The target was a LYR motif containing domain-containing protein from seed plants (Spermatophyta): MVKGLVWATAEDLARNRPAILSLYRQILRCLNSPKLPLTLAARLAKKGEARAIFLLASEERSLHNIADLMDAGEYTISLLQKGEVP

The starting binder was this nanobody, numbered sequentially along its chain: EVQLQASGGGFVQPGGSLRLSCAASGSISSVRIIGWFRQAPGKEREFVSAISLGSFGFSYYADSVKGRFTISRDNSKNTVYLQMNSLRAEDTATYYCAPADRSRGTWSYSYWGQGTQVTVSS

This is the structural model for those sequences.
Amino acid sequence: MVKGLVWATAEDLARNRPAILSLYRQILRCLNSPKLPLTLAARLAKKGEARAIFLLASEERSLHNIADLMDAGEYTISLLQKGEVP
Amino acid sequence: EVQLQASGGGFVQPGGSLRLSCAASGSISSVRIIGWFRQAPGKEREFVSAISLGSFGFSYYADSVKGRFTISRDNSKNTVYLQMNSLRAEDTATYYCAPADRSRGTWSYSYWGQGTQVTVSS
Repeated sequence: MVKGLVWATAEDLARNRPAILSLYRQILRCLNSPKLPLTLAARLAKKGEARAIFLLASEERSLHNIADLMDAGEYTISLLQKGEVP
Repeated sequence: EVQLQASGGGFVQPGGSLRLSCAASGSISSVRIIGWFRQAPGKEREFVSAISLGSFGFSYYADSVKGRFTISRDNSKNTVYLQMNSLRAEDTATYYCAPADRSRGTWSYSYWGQGTQVTVSS
């Protein structure tokens, strides 16, 4: 049995970055929607959280962990599109 | 349950190229990551490359194959490919594809299908 952590090199991280950035931008666009029940302050706080997660994801070397983060991001987008705030 | 079938191996001269395929069937929606591994006689099975299958395809490579091998996927065919270029004698091995299995926050590669033989020799 081989343990499932697969570690990225710097070149792998650079290759991953466009997809991570695309998801981050999509989350920011969703957070700008006037359909969301957010005050300005809460909206800014959620954007700050999204930025922090994006910065963490940009340095994530584990394929396992980045796949989980991206799945979570897609789920978050689906909630935001329904007008729900996670 | 998911079934993975590796194919595309063969005999090739040094400097040559081969493309391996890993076709998934069965409960494929549960497969989030597929890894390629290889084992030469008398050696331990070693990681070669892996790719995630979600909306975004992240790919990682062992240092020994970087710049020579490219992993890719075709989700419409439920197939992952390993393009192997600039092959060397040390790439000779049986190549296996295996799904990552997620158990209680830990990923592992624990069940394996038949491999496909790659032989690089002049």

All structures and binding effects here came from computation, not from experiment.

The first trial made the mutations F58W and S59D, and the model judged the nanobody less likely to bind. Its Phe58 had rested against target Asn16, Ala19, Ile20, Ile66 and Met70, while Ser59 only grazed target Asp12 and Arg15. The variant could not be placed reliably. Tryptophan may have been too bulky for that mostly nonpolar patch, and the starting sequence remained the working design.

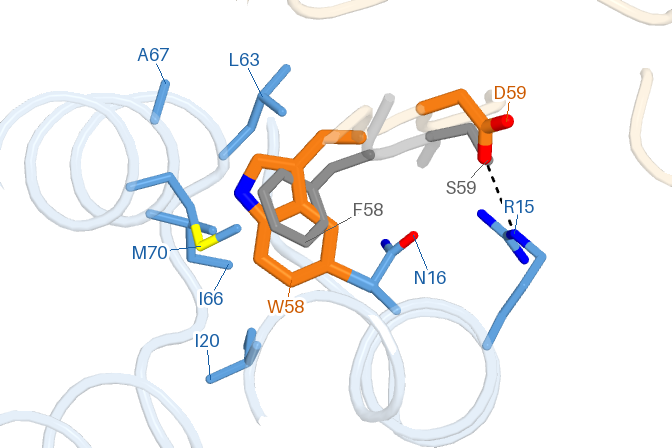
F58W and S59D near target Arg15, Asn16, Ile66 and Met70, with old side chains in gray, new ones in orange and target residues in blue. Throughout, dashed lines are the polar contacts of just the one model drawn; only those that persist from model to model count as bonds in the text.

Next came S52K with Y109T, which also made predicted binding less likely. Binder Ser52 had sat just within reach of target Leu63 and Ala67, and Tyr109 had formed a backbone hydrogen bond with target Val2 and leaned on Gly4. No dependable complex emerged, but a long, charged lysine seemed a poor match for the nonpolar neighbors of position 52.

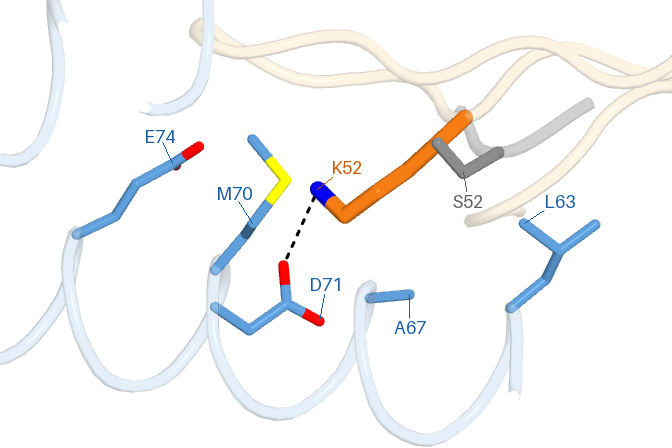
S52K beside target Leu63, Ala67 and Met70.

With S52V and F58L, the nanobody became far more likely to bind, by the model. Val52 settled against target Ala67, which serine had hardly reached. Leu58 kept phenylalanine's contacts with target Asn16, Ile66 and Met70 but gave up Ala19 and Ile20. Nearby, binder Ser55 and Ser59 gained hydrogen bonds to target Glu74 and Arg15, Phe56 traded target Met70 for Ser22, and Tyr60 lost its hydrogen bond to target Asn16. Together, the mutations may have let their loop, CDR2, sit more comfortably on the target's helices. Both entered the working design.

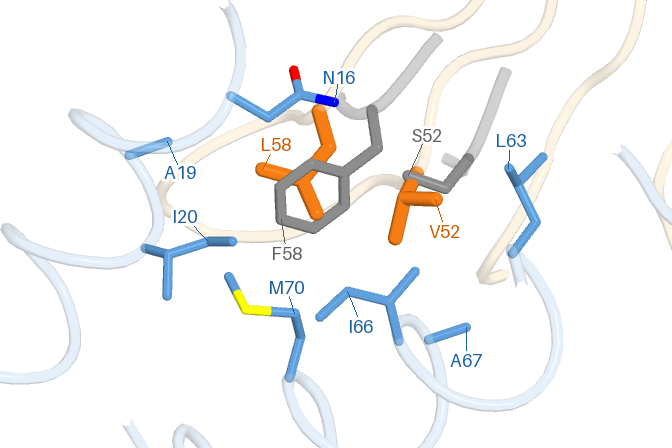
S52V and F58L among target Asn16, Ile66, Ala67 and Met70.

The fourth trial, L58I with W107Y, was predicted to be far less likely to bind than this new working design. Ile58 still met target Asn16 and Met70 but lost Ile66, while Tyr107 lay against target His64 as tryptophan had. Isoleucine branches closer to the backbone than leucine and may have fitted less well, though such modest contact changes hardly explained so large a drop.

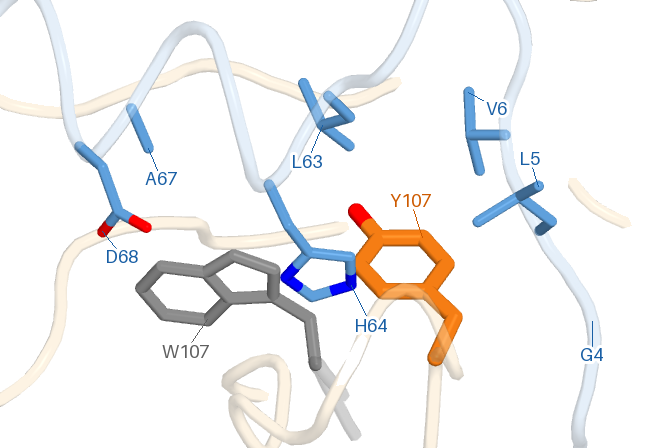
W107Y with target Val6, Leu63 and His64.

Pairing L58F with W107H likewise left the modelled binder far less likely to bind. The mutations altered the side chains facing the target's Ile66 and Met70 patch and its His64, and the resulting arrangement was too uncertain to read. Restoring the ring at position 58 may have undone the fit of CDR2.

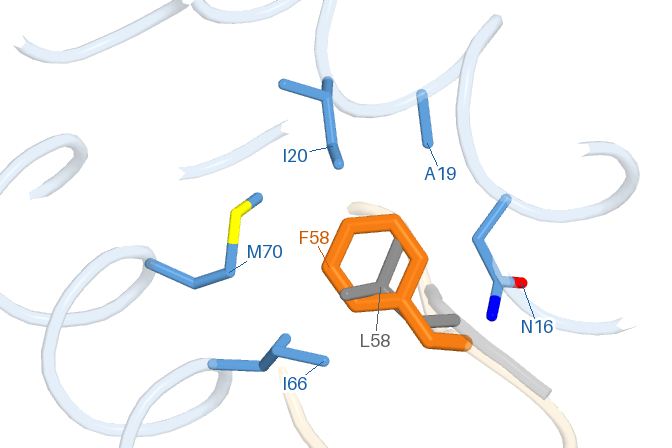
L58F amid target Asn16, Ile20, Ile66 and Met70.

When W107H was combined with R32N instead, the model found binding less likely. Binder Arg32 had formed a salt bridge with target Asp71, whereas the shorter, neutral Asn32 just rested on Ala67. His107 lay against target Met1 and Lys3 rather than His64. Since W107H appeared in both trials, the milder decline here suggested that Phe58 had contributed to the previous one.

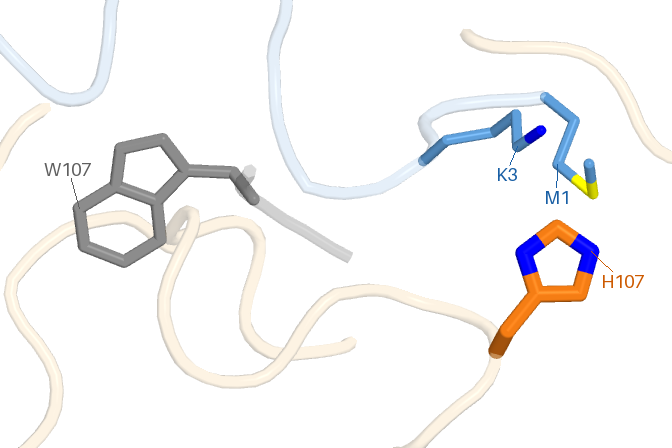
W107H near target Met1 and Lys3, with the old binder overlaid on the new pose.

R32V and S55T gave a variant computed to be far less likely to bind. The binder's Arg32 had paired with target Asp71, and Ser55 had made a backbone hydrogen bond to Glu74. The new contacts were unresolved, but valine could not have supplied arginine's positive charge, a plausible cost beside an acidic surface.

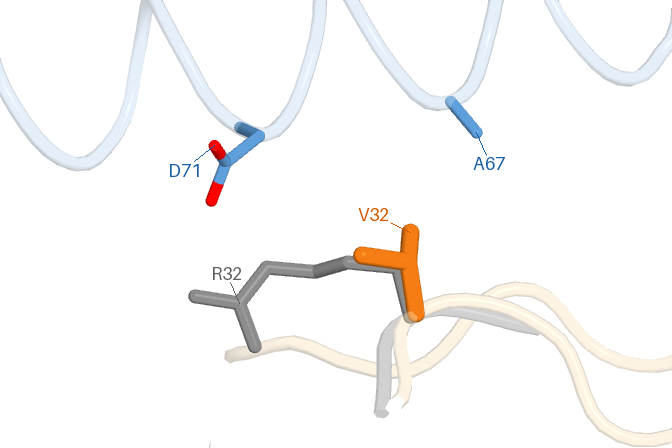
R32V next to target Ala67 and Asp71.

The eighth trial introduced L58A and R102G, and predicted binding became far less likely. Leu58 had covered target Asn16, Ile66 and Met70, while Arg102, in the binder's CDR3 loop, had touched target His64 and formed a salt bridge with Asp68. The model found no convincing placement, perhaps because so much side chain had been removed at two sites at once.

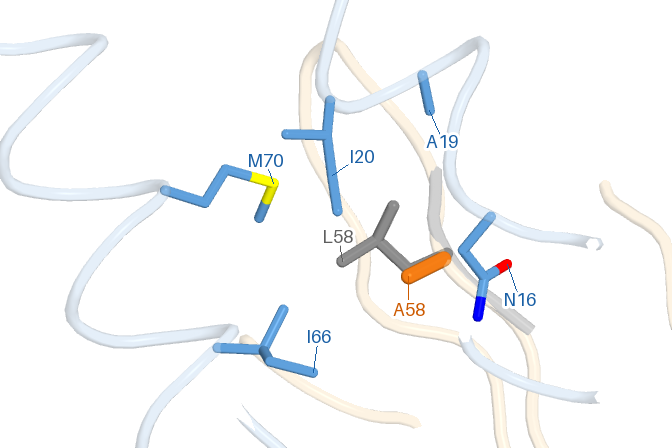
L58A facing target Asn16, Ile66 and Met70.

S55T returned alongside F56Y, and the model rated this nanobody more likely to bind. Thr55 kept the backbone hydrogen bond to target Glu74 and added one through its side chain. Tyr56 retained phenylalanine's contacts with target Ala19, Ser22 and Leu23 and extended to Met70 and Glu74. Both new residues combine a hydroxyl with nonpolar surface, which probably suited this partly greasy, partly polar site. They joined Val52 and Leu58 in the working design.

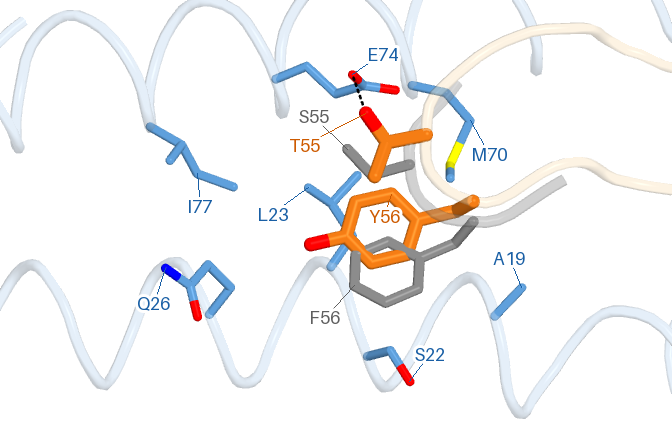
S55T and F56Y against target Ala19, Ser22, Leu23, Met70 and Glu74.

Y56K with S59V made the updated design far less likely to bind in the prediction. Binder Tyr56 had spanned the target surface from Ala19 across to Met70, and Ser59 had made backbone hydrogen bonds to target Arg15 and Asn16. There was no trustworthy structure to inspect, but a flexible, charged lysine was probably a poor substitute for a broad ring.

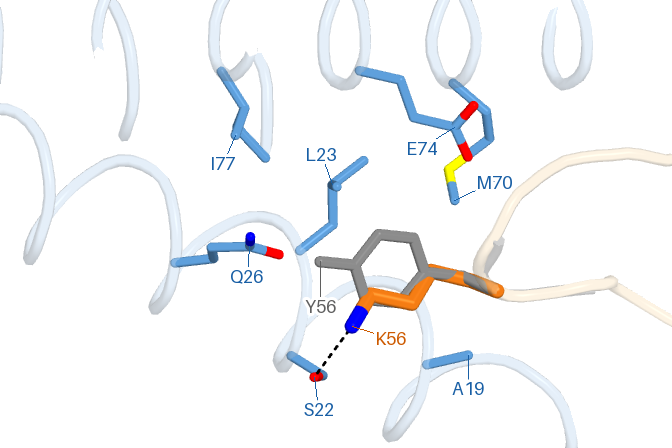
Y56K surrounded by target Ala19, Leu23, Met70 and Glu74.

After I33Y and Y56F, too, the model considered binding far less likely and could not settle on a complex. The binder's Ile33 had nestled against target Leu63, His64 and Ala67. Because earlier working designs had accommodated Phe56, crowding by the larger Tyr33 was the stronger suspect, although it was never tested alone.

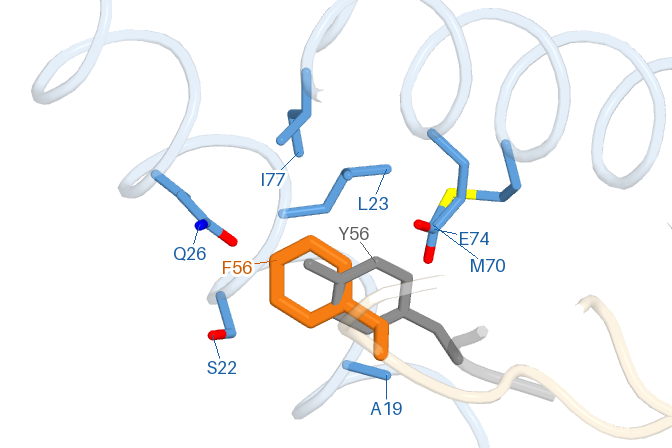
Y56F beside target Ser22, Leu23, Gln26 and Glu74.

The twelfth trial combined Y56T and L58Q, yielding a nanobody far less likely to bind, by the model. Between them, Tyr56 and Leu58 had covered target Ala19, Leu23, Ile66 and Met70. The variant's position was uncertain, but a small threonine and a polar glutamine would be expected to cover that hydrophobic surface poorly.

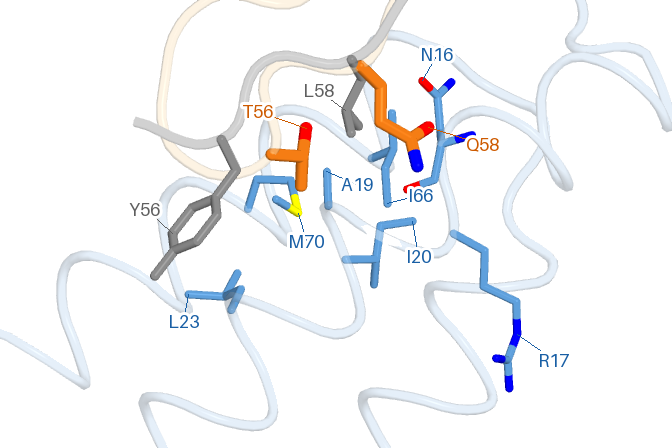
Y56T and L58Q near target Ala19, Leu23, Ile66 and Met70, with the variant overlaid on the earlier design's pose.

L58V with S59D lowered the predicted likelihood of binding. Asp59 preserved the backbone hydrogen bonds to target Arg15 and Asn16 and added a salt bridge to Arg15. However, the shorter Val58 no longer reached target Ile66, Thr55 lost its side-chain bond to target Glu74, and Tyr56 slipped off target Met70. The new charge pair, along with gains at binder Tyr60 and Tyr109, apparently did not make up for a looser CDR2.

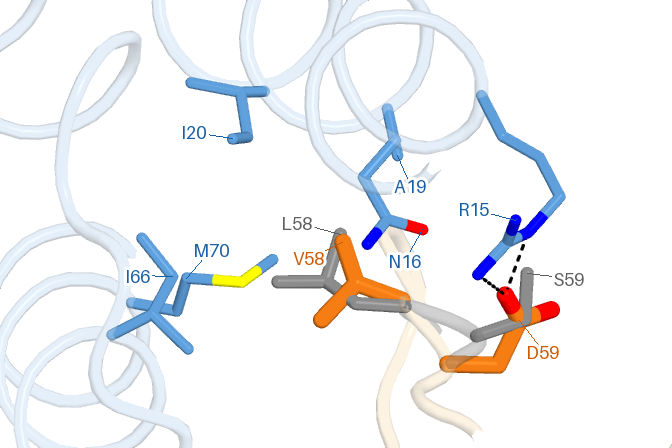
L58V and S59D with target Arg15, Asn16, Ile66 and Met70.

Replacing two arginines through R32I and R102S left the binder less likely to bind, according to the model. Their salt bridges to target Asp71 and Asp68 disappeared: Ile32 merely brushed that helix, and Ser102 made no lasting contact. Lost charge pairing was the likely cost, though the trial could not show which arginine mattered more.

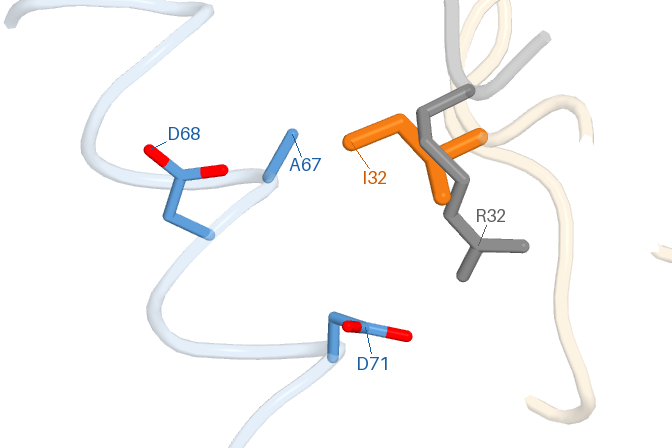
R32I opposite target Ala67, Asp68 and Asp71.

With L58R and S59A, computed binding was far less likely, and no clear arrangement emerged. Binder Leu58 had sat on target Ile66 and Met70, where burying arginine's charge would probably be costly. Ser59 had bonded to target Arg15 and Asn16 through the backbone, something alanine could in principle still do.

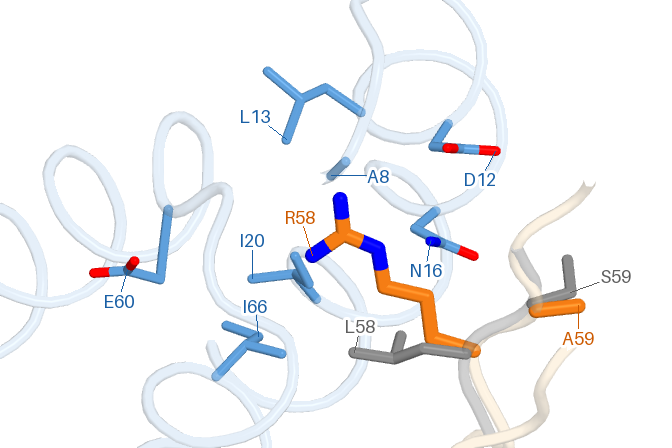
L58R and S59A near target Asp12, Asn16, Ile20 and Ile66, with the variant superimposed on the earlier design's pose.

The sixteenth trial made S59R and D101V, which the model rated far less likely to bind. Arg59 kept the backbone bonds to target Arg15 and Asn16, but Val101 lost aspartate's backbone hydrogen bond to target His64, which binder Tyr109 now engaged. Repulsion between Arg59 and target Arg15 may have contributed, but the contacts alone did not account for the size of the decline.

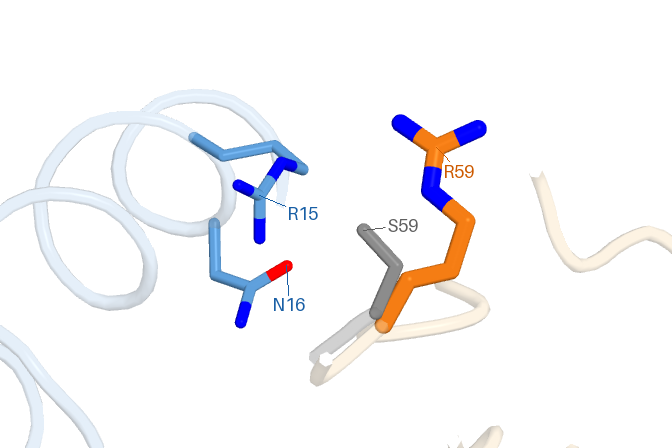
S59R alongside target Arg15 and Asn16.

R102E and W107S produced a nanobody more likely to bind, by the model. Glu102 gave up arginine's salt bridge with target Asp68 and lay against Leu5, while Ser107 had no persistent contact where tryptophan had by then been touching target Val6. Elsewhere, binder Arg45 exchanged its contact with target Val2 for a backbone hydrogen bond with Lys3, Arg32 gained target Ala67, and Leu58 reached target Ile20. Removing the bulky ring may have let the target's N-terminal segment settle against the nanobody framework, though neither mutation was isolated. Both were carried into the working design.

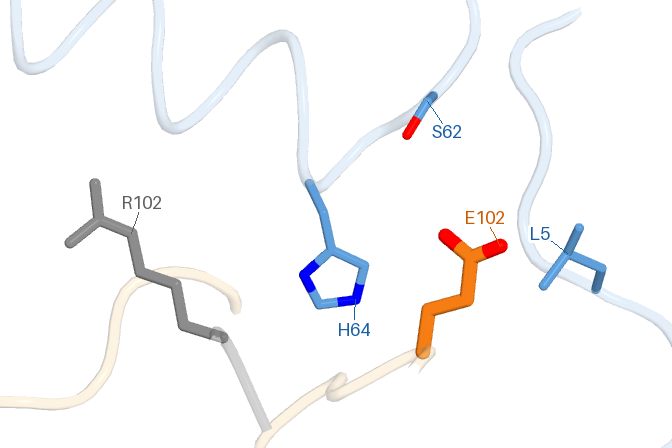
R102E near target Leu5, Ser62 and His64, with the old binder overlaid on the new pose.

G57M with T106W left the design about as likely to bind as before, in the model's estimate. Met57 only skimmed target Ala19, as glycine had, and Trp106 touched target Val6 where threonine had touched Met1. Binder Tyr56 gained a hydrogen bond to target Gln26 but lost Met70 and Glu74, and Leu58 lost target Ile20. The added bulk seemed only to trade some contacts for others, and neither mutation was kept.

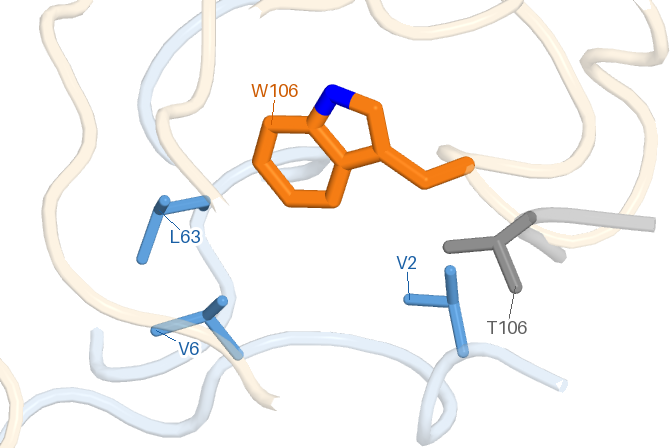
T106W near target Val2, Val6 and Leu63, with the old binder superimposed on the new pose.

The best design overall therefore came from trial 17 and carried S52V, S55T, F56Y, F58L, R102E and W107S. It had a confidently predicted interface and was, by the model, far more likely to bind than the starting nanobody.

Its sequence was: EVQLQASGGGFVQPGGSLRLSCAASGSISSVRIIGWFRQAPGKEREFVSAIVLGTYGLSYYADSVKGRFTISRDNSKNTVYLQMNSLRAEDTATYYCAPADESRGTSSYSYWGQGTQVTVSS

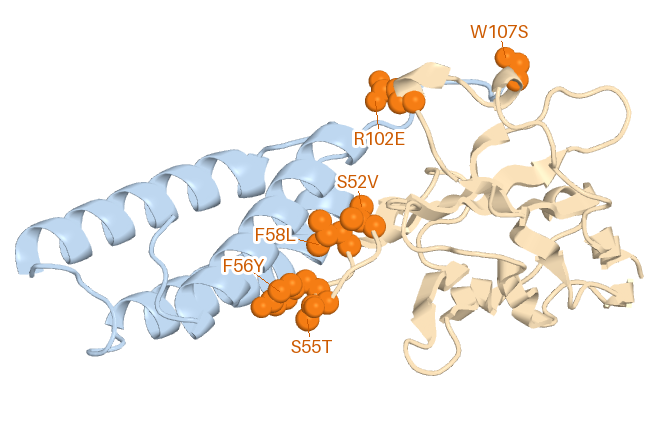
The whole final complex, with the target in pale blue, the binder in pale orange and side chains that differ from the start as orange spheres.

Against this target, the predictions favored a CDR2 loop fitted closely to the nonpolar helical surface around target Ala19, Ile20, Leu23, Ile66, Ala67 and Met70. On the binder, that meant a small hydrophobic valine at 52, a threonine at 55 to hydrogen bond with target Glu74, an aromatic ring at 56, preferably tyrosine, and leucine at 58. Every variant that replaced Leu58 fared worse, whether the substitute was smaller, larger, differently branched, polar or charged. Mutations always came in pairs, so these individual preferences remained inferences.

Around that core, the favored binder kept a positive Arg32 facing target Asp68 and Asp71, a compact hydrophobic Ile33 on target Leu63 and Ala67, and a small, polar Ser59 bonding to target Arg15 and Asn16. Its framework residues Phe37, Arg45, Phe47 and Trp112 held the target's N-terminal segment, while Arg102 and Trp107 proved dispensable when changed together to glutamate and serine. The predictions argued against positive charge at binder positions 52, 56, 58 and 59, large rings at 33 and 58, removing the charge at 32, and accepting a new salt bridge at the expense of close packing in CDR2.